Recognition of a phage restriction endonuclease by a helical minibinder

A methionine lies in the midst of this binding site, offering a flexible, nonpolar side chain from a strand whose backbone is open to hydrogen bonding. It belongs to the target, a type II restriction endonuclease (possibly a single domain of it) from an unclassified Caudoviricetes phage.

Target sequence: MPTHLNLRYAEIESLWPGVEAMQNLAEQYGIKDIFQDAGGKMLQLAIATGLDLIPGRTGPDAQDRMGNLYEVKTIDMSGKGSGFTTNHHLTRDTIARYRNRRFVFAMYDKITLHEAYLVEPDALEPVFQKWERTLRTQSHINNPKIPVEGIRELGTVMYMKDVAPAWMEGKRKPDCTPSRVTNTDAVPA

Starting binder, 66 residues: MRKKTKREENEEYLRFLERQIRKHKRLLEKAKKESDPERRREDVARHELIIRELEKRAEMTKEKLA

Folding the sequences together gives this model.
């Protein structure tokens, strides 16, 4: 006789081989634990965009085969937030680094990747200039945000998950294979 | 301050999709000129896939507006 609540134990046991398979895949991308540091979300993004992830909590988040460096920003569209938080503590030095990096803005429904956009730093220059004006009177900016709609206007789609007719309900649902999108180096500079 | 109607939201989305389709069609033509055969094959396939997905969504959005 099992010593646990059998209904939920059997359910999690039946799902766990899939989690293990995902973790084994993640290790090929340098992700040690899909449950830490948004590892599972980053796995999806790395596969969908073809970017190589750079380990560590400081410095750029990713790079491509050409050596371009990327900042990666994510948002959960199921939440109530309206924009991407770019940096917890943004300074003039942050902006200087951002001007030399490409950006990937990724939109999730909870843990599932739906859209990713490439934005060149030149497209963000008006945002950088606005932040620099604020920094004339402040030492830093906490959690500055970029609206989702602005990213869709400025960006180039790198990934878009297939969505079945759930569009009639105003929601996006995955309905096909995200692995068909494999290489972001093809998006022109 | 007026909230957008569902029709207005769909019209904006269709314009966005059409803009992305045009951009990727230009990127596709550029990718066909890549000199490295393996990179060319991968890049062409990638842009073709993205265009097909965008066109599928554009058609679904047009049906909502019909």

The methionine is target Met160, and binder Phe16, Leu54 and Arg57 gather around it. From the binder's first helix, Gln20 and His24 hydrogen-bond to the backbone of target Val157, while the second helix stretches from target Arg65 to Asp162.

All structures and binding effects described here are model predictions, not experimental findings. Each candidate is made from, and compared with, the best design so far, called the reference.

The first candidate carries K64T, and its predicted effect is, in a word, neutral. Neither lysine nor threonine makes a lasting contact with the target from this spot near the end of the second helix. The binder shifts its position without benefit, and the starting design remains the reference.

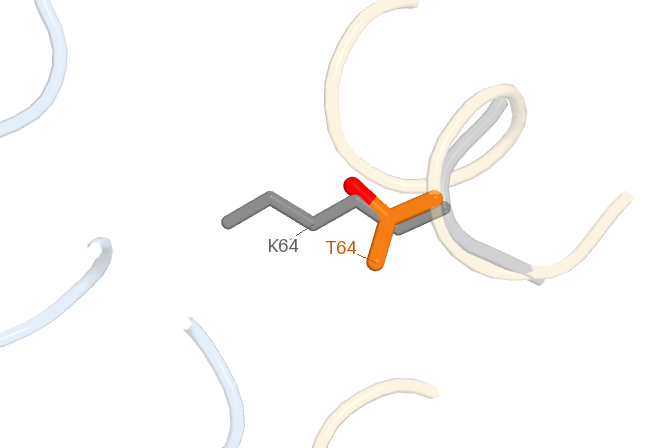
K64T, with the old binder laid onto the new pose and no target residue near enough to draw; close-ups show old side chains in gray, new ones in orange and target residues in blue. Dashes in these pictures mark polar contacts in a single prediction; only those that persist from model to model count as bonds in the text.

Once H24R is made, the modelled interaction with the target is severely undermined. Binder His24 rests against target Thr156 and bonds to the Val157 backbone, whereas the arginine variant cannot be placed reliably. Arginine may be too long to present a donor where the compact ring does. The histidine stays.

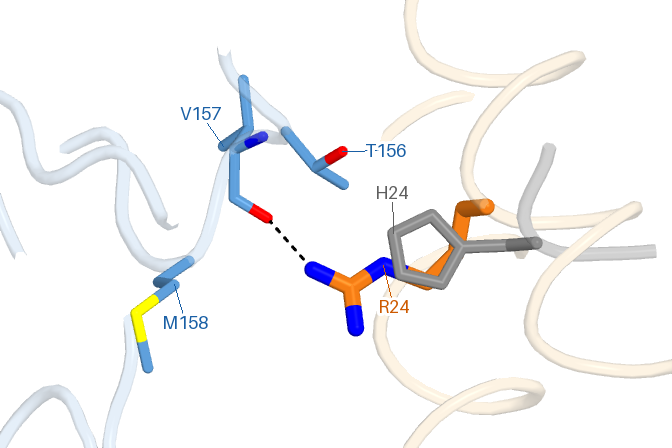
H24R beside target Thr156, Val157 and Met158.

For the candidate with K56R and M60K, predicted affinity stays about level with the reference. The salt bridge from binder Lys56 to target Asp162 dwindles to a glancing contact, and position 60 has no regular partner before or after. The binder also shifts, and its Lys23 loses a hydrogen bond to target Thr156. These links appear dispensable here, and neither mutation is kept.

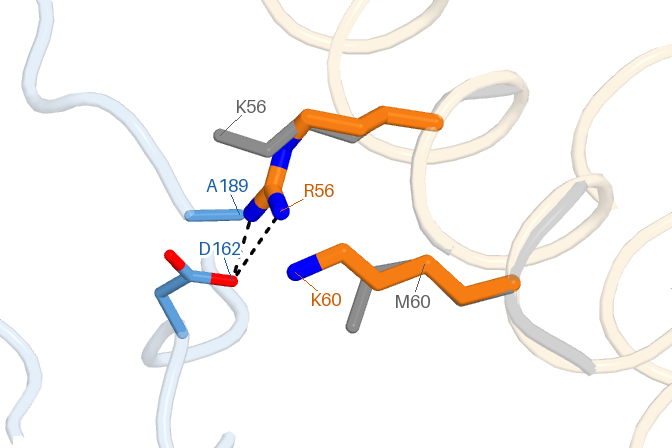
K56R and M60K with target Asp162 and Ala189, the old binder laid onto the new pose.

The E53N candidate, modelled in complex with the target, is seemingly a stronger binder. Binder Glu53 holds a negative charge near target Asp162. Neutral asparagine instead nestles against Asp162 and Met160 and hydrogen-bonds to the Met160 backbone. The pose adjusts, and binder Arg57 gains a salt bridge to target Glu115. Relief of repulsion and the new bonds probably both help. This candidate becomes the reference.

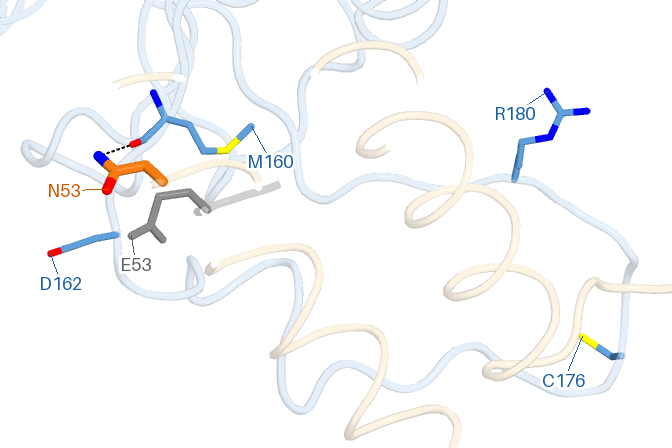
E53N with target Met160, Asp162, Cys176 and Arg180.

Summed up briefly, the prediction for K3E with R57E is far worse. Binder Lys3 only grazes target Lys173, but binder Arg57 pairs with target Glu115, lies against Met160 and Pro165, and bonds to the backbone of Lys161 and Val163. With both glutamates, no convincing complex emerges. Charge reversal beside Glu115 is the likelier cause, though the mutations are not tested separately. Both are discarded.

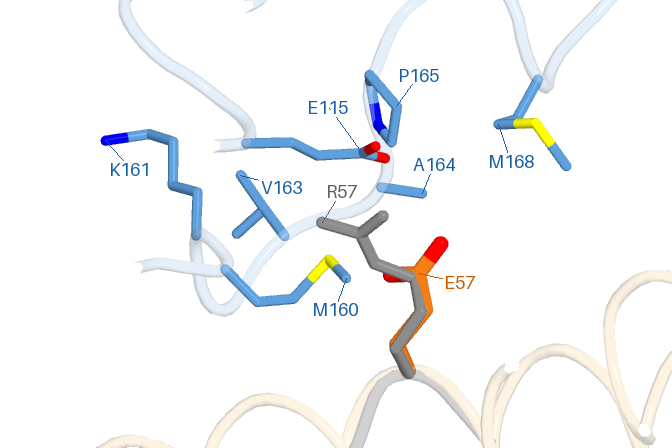
R57E, laid onto the earlier design's pose, with target residues including Glu115, Met160, Lys161 and Val163.

Once L17V is made, the computed interaction is essentially preserved. Binder Leu17 touches target Met160, and the shorter valine no longer reaches it consistently. The loss may matter little because the second helix also covers that methionine. The reference is unchanged.

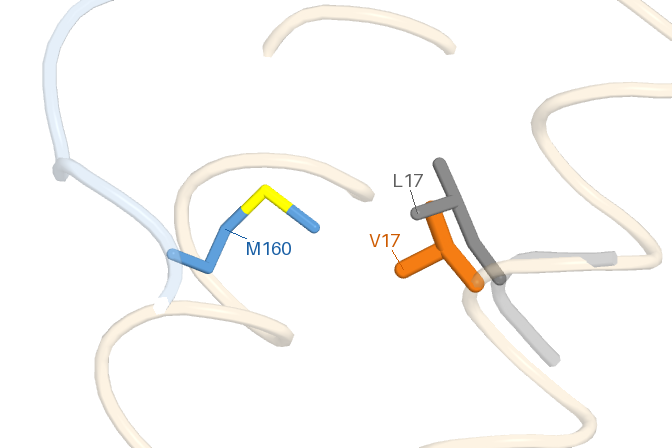
L17V and target Met160.

For the candidate combining R39W and L49M, predicted affinity rises. Binder Arg39 sits near the like charge of target Arg65, whereas tryptophan lies against that residue, offering an aromatic surface of the kind that suits a guanidinium group. Binder Met49 reaches target Tyr159, which the leucine does not engage. Elsewhere, binder Arg46 gains hydrogen bonds to the backbone of target Ala48 and Thr49, while binder Glu42 loses its salt bridge to Arg65. Credit cannot be divided between the mutations, and both enter the reference.

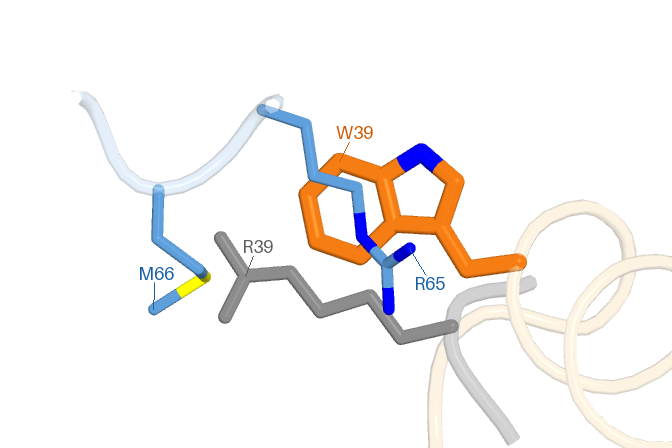
R39W beside target Arg65 and Met66.

Modelled with the target, the candidate bearing L54Y and K64S appears a much weaker binder. In the reference, binder Leu54 leans on target Met160, and binder Lys64 now bonds to the backbone of target Met168. The variant has no dependable binding geometry. Tyrosine may crowd the strand, but losing the lysine could also contribute. Neither mutation is retained.

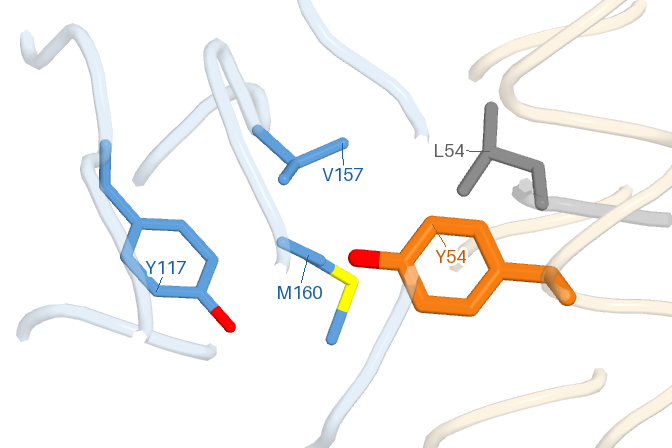
L54Y among target Tyr117, Val157 and Met160.

In a word, the prediction for F16Y with I50V is worse. Binder Phe16 contacts target Tyr117 and Arg152; tyrosine exchanges Tyr117 for Val157 and adds a hydrogen bond to the Arg152 backbone. Binder Ile50 sits against target Met158, while the smaller valine merely brushes it and Val157. Binder Arg46 also loses its bond to target Ala48. Poorer nonpolar fit at either position could outweigh the new hydrogen bond, and the reference stands.

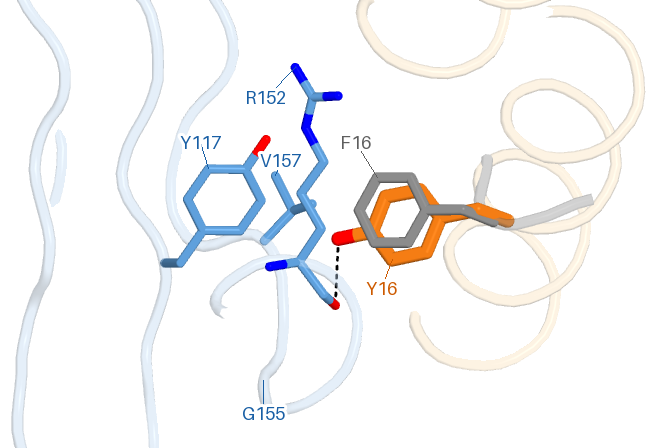
F16Y with target Tyr117, Arg152, Gly155 and Val157.

Once F16M is made, the predicted interaction is strengthened. Methionine keeps the ring's partners, target Tyr117 and Arg152. Binder Tyr13, a helical turn away, now hydrogen-bonds to target Glu115 and settles against it and Arg152, although binder Met49 parts from target Tyr159. A slender, flexible side chain plausibly lets its neighbor approach the target. F16M is carried forward.

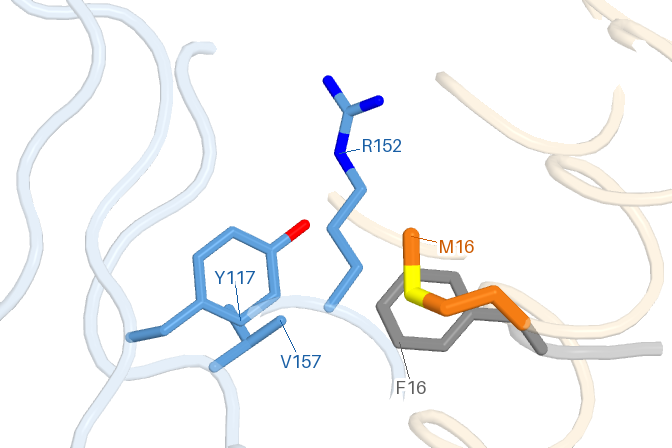
F16M with target Tyr117, Arg152 and Val157.

For the candidate with R57E and K64E, computed affinity falls steeply. Binder Arg57 links target Glu115 to the loop containing Lys161 and Val163, and both it and binder Lys64 touch target Met168. The variant finds no trustworthy pose. Glutamate cannot donate hydrogen bonds as these residues do, and at position 57 it would face another acid. Suspicion again falls on R57E, though again it has a companion. Both mutations are dropped.

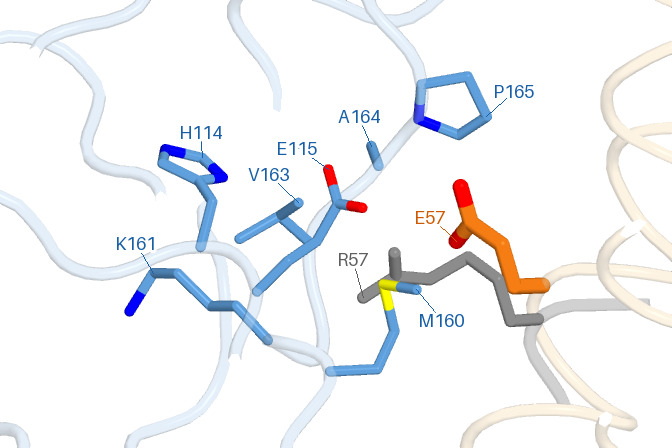
R57E with target residues including His114, Glu115, Met160, Lys161 and Val163.

The I50M candidate, as modelled, seems to bind more weakly. Binder Ile50 contacts target Met158, while methionine spreads along the strand from Val157 to Met160. These broader contacts do not explain the decline; perhaps the more rigid isoleucine simply fits better. It remains in the reference.

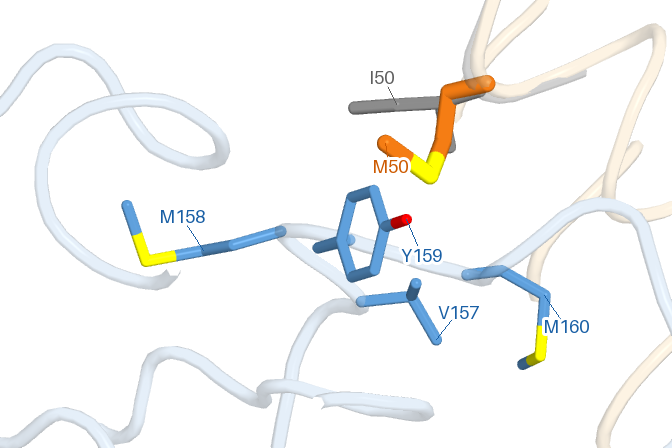
I50M along target Val157, Met158, Tyr159 and Met160.

The one-word prediction for E18Q is neutral. Neither the glutamate nor its amide counterpart engages the target persistently from this position on the first helix, so the charge presumably has little bearing on recognition. The mutation is not adopted.

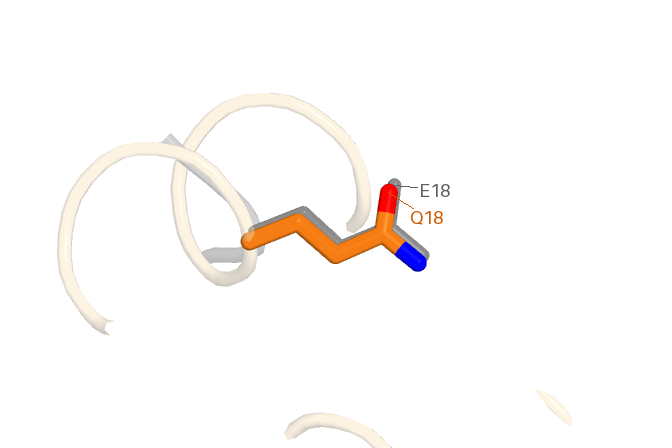
E18Q, with no target residue close enough to be drawn.

Once H24W and K56R are made, the modelled interaction is undermined. Tryptophan retains the histidine's bond to the backbone of target Val157 and adds contact with Thr156. Binder position 56 skims target Asp162 either way, and binder Arg46 gains a bond to the backbone of target Met158. Nothing in these contacts accounts for the loss. Since K56R is tolerated in an earlier pairing, the bulk of tryptophan is a reasonable suspect. The reference holds.

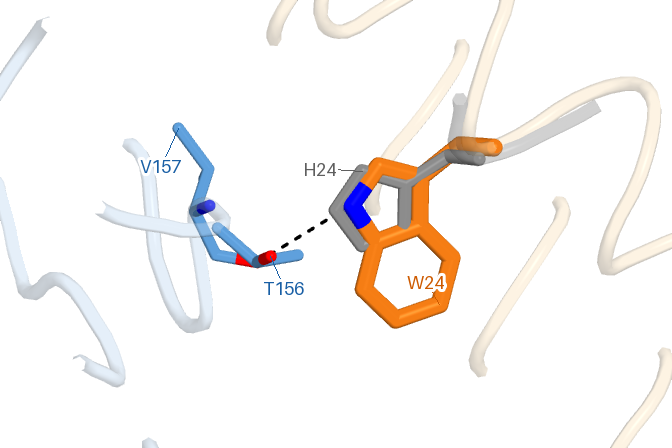
H24W beside target Thr156 and Val157.

For the R19F candidate, expected affinity stays roughly level. Binder Arg19 forms a salt bridge with target Glu153, and phenylalanine puts no stable contact in its place. Ion pairs often yield little when water competes for both partners, which may be the case here. The arginine is retained.

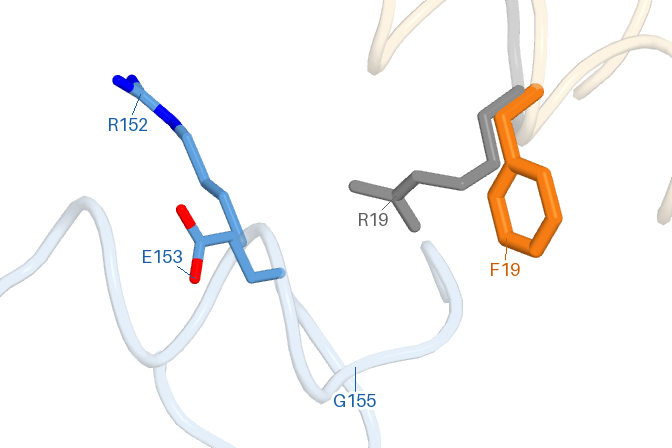
R19F with target Arg152, Glu153 and Gly155.

The candidate with E9K and Q20N, modelled in the complex, is seemingly a stronger binder. Binder position 9 has no settled partner in either form. Binder Gln20 bonds to the backbone of target Gly155 and Val157 and touches Thr156; the shorter asparagine bonds to and rests on Val157 alone. Binder Arg19 trades its salt bridge with target Glu153 for a bond to that residue's backbone, and binder Met49 regains target Tyr159. Better seating of the helix or the altered overall charge could be responsible. Both mutations join the reference.

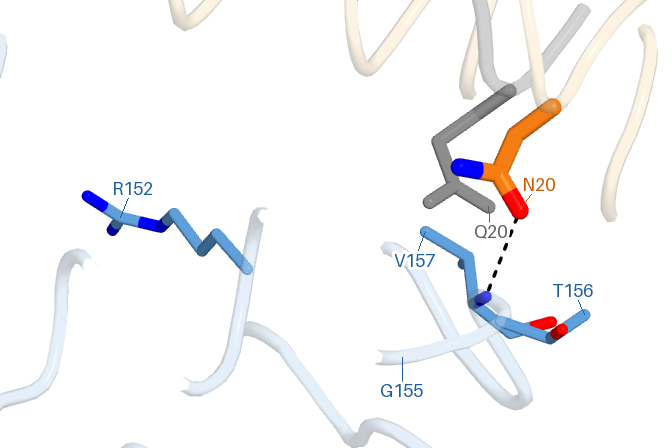
Q20N with target Arg152, Gly155, Thr156 and Val157.

Put in a word, the computed result for M16L is worse. Leucine meets target Tyr117 and Arg152 as methionine does, but binder Tyr13 loses touch with Arg152, and binder Arg19 gives up its bonds to the backbone of target Arg152 and Glu153. New contacts from binder Lys56 and Arg57 to target Asp162 and Ala164, respectively, do not compensate. A branched side chain, like a ring, may adapt less readily here. Methionine stays.

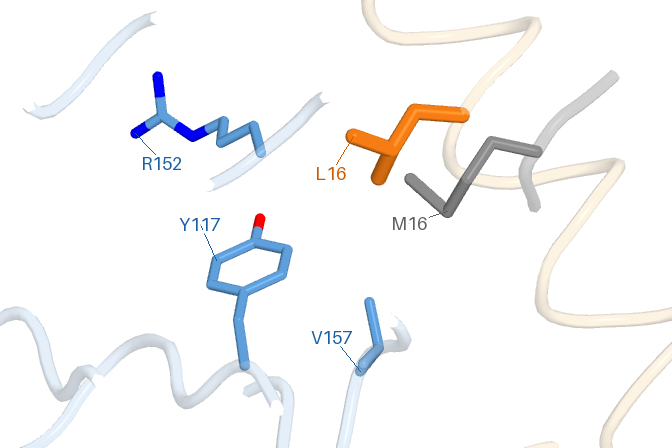
M16L with target Tyr117, Arg152 and Val157.

The best design overall is therefore the reference carrying E9K, F16M, Q20N, R39W, L49M and E53N. It is predicted to bind far better than the starting design, and its interface is modelled with confidence.

Final binder: MRKKTKREKNEEYLRMLERNIRKHKRLLEKAKKESDPEWRREDVARHEMIIRNLEKRAEMTKEKLA

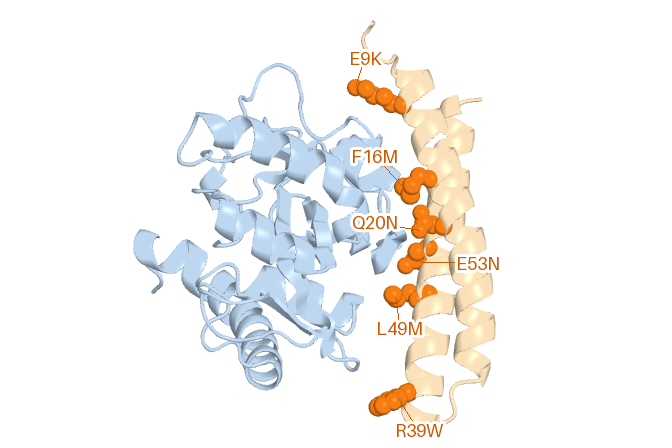
The whole final complex, with the target pale blue, the binder pale orange and side chains that differ from the start as orange spheres.

The predictions favor a binder that follows the target strand from Thr156 to Met160, meeting its backbone with compact polar residues and its side chains with medium-sized nonpolar ones. Binder Asn20, His24 and Asn53 fill the first role, and Ile50 and Leu54 the second. Against target Tyr117 and Arg152, flexible methionine is preferred to phenylalanine or leucine at binder position 16, with Tyr13 alongside.

Around the strand, the models favor arginine at binder position 57, where it reaches both target Glu115 and the backbone of the nearby loop, and a neutral amide at position 53, facing target Asp162. Binder Trp39 and Met49, against target Arg65 and Tyr159, are supported only as a pair, as are binder Lys9 and Asn20. The predictions discourage like charges opposite target Arg65, Glu115 or Asp162, larger residues at binder positions 24 and 54, and departures from isoleucine at 50, although several of these cautions rest on paired mutations. On this surface, additional contacts alone are a poor guide to predicted affinity.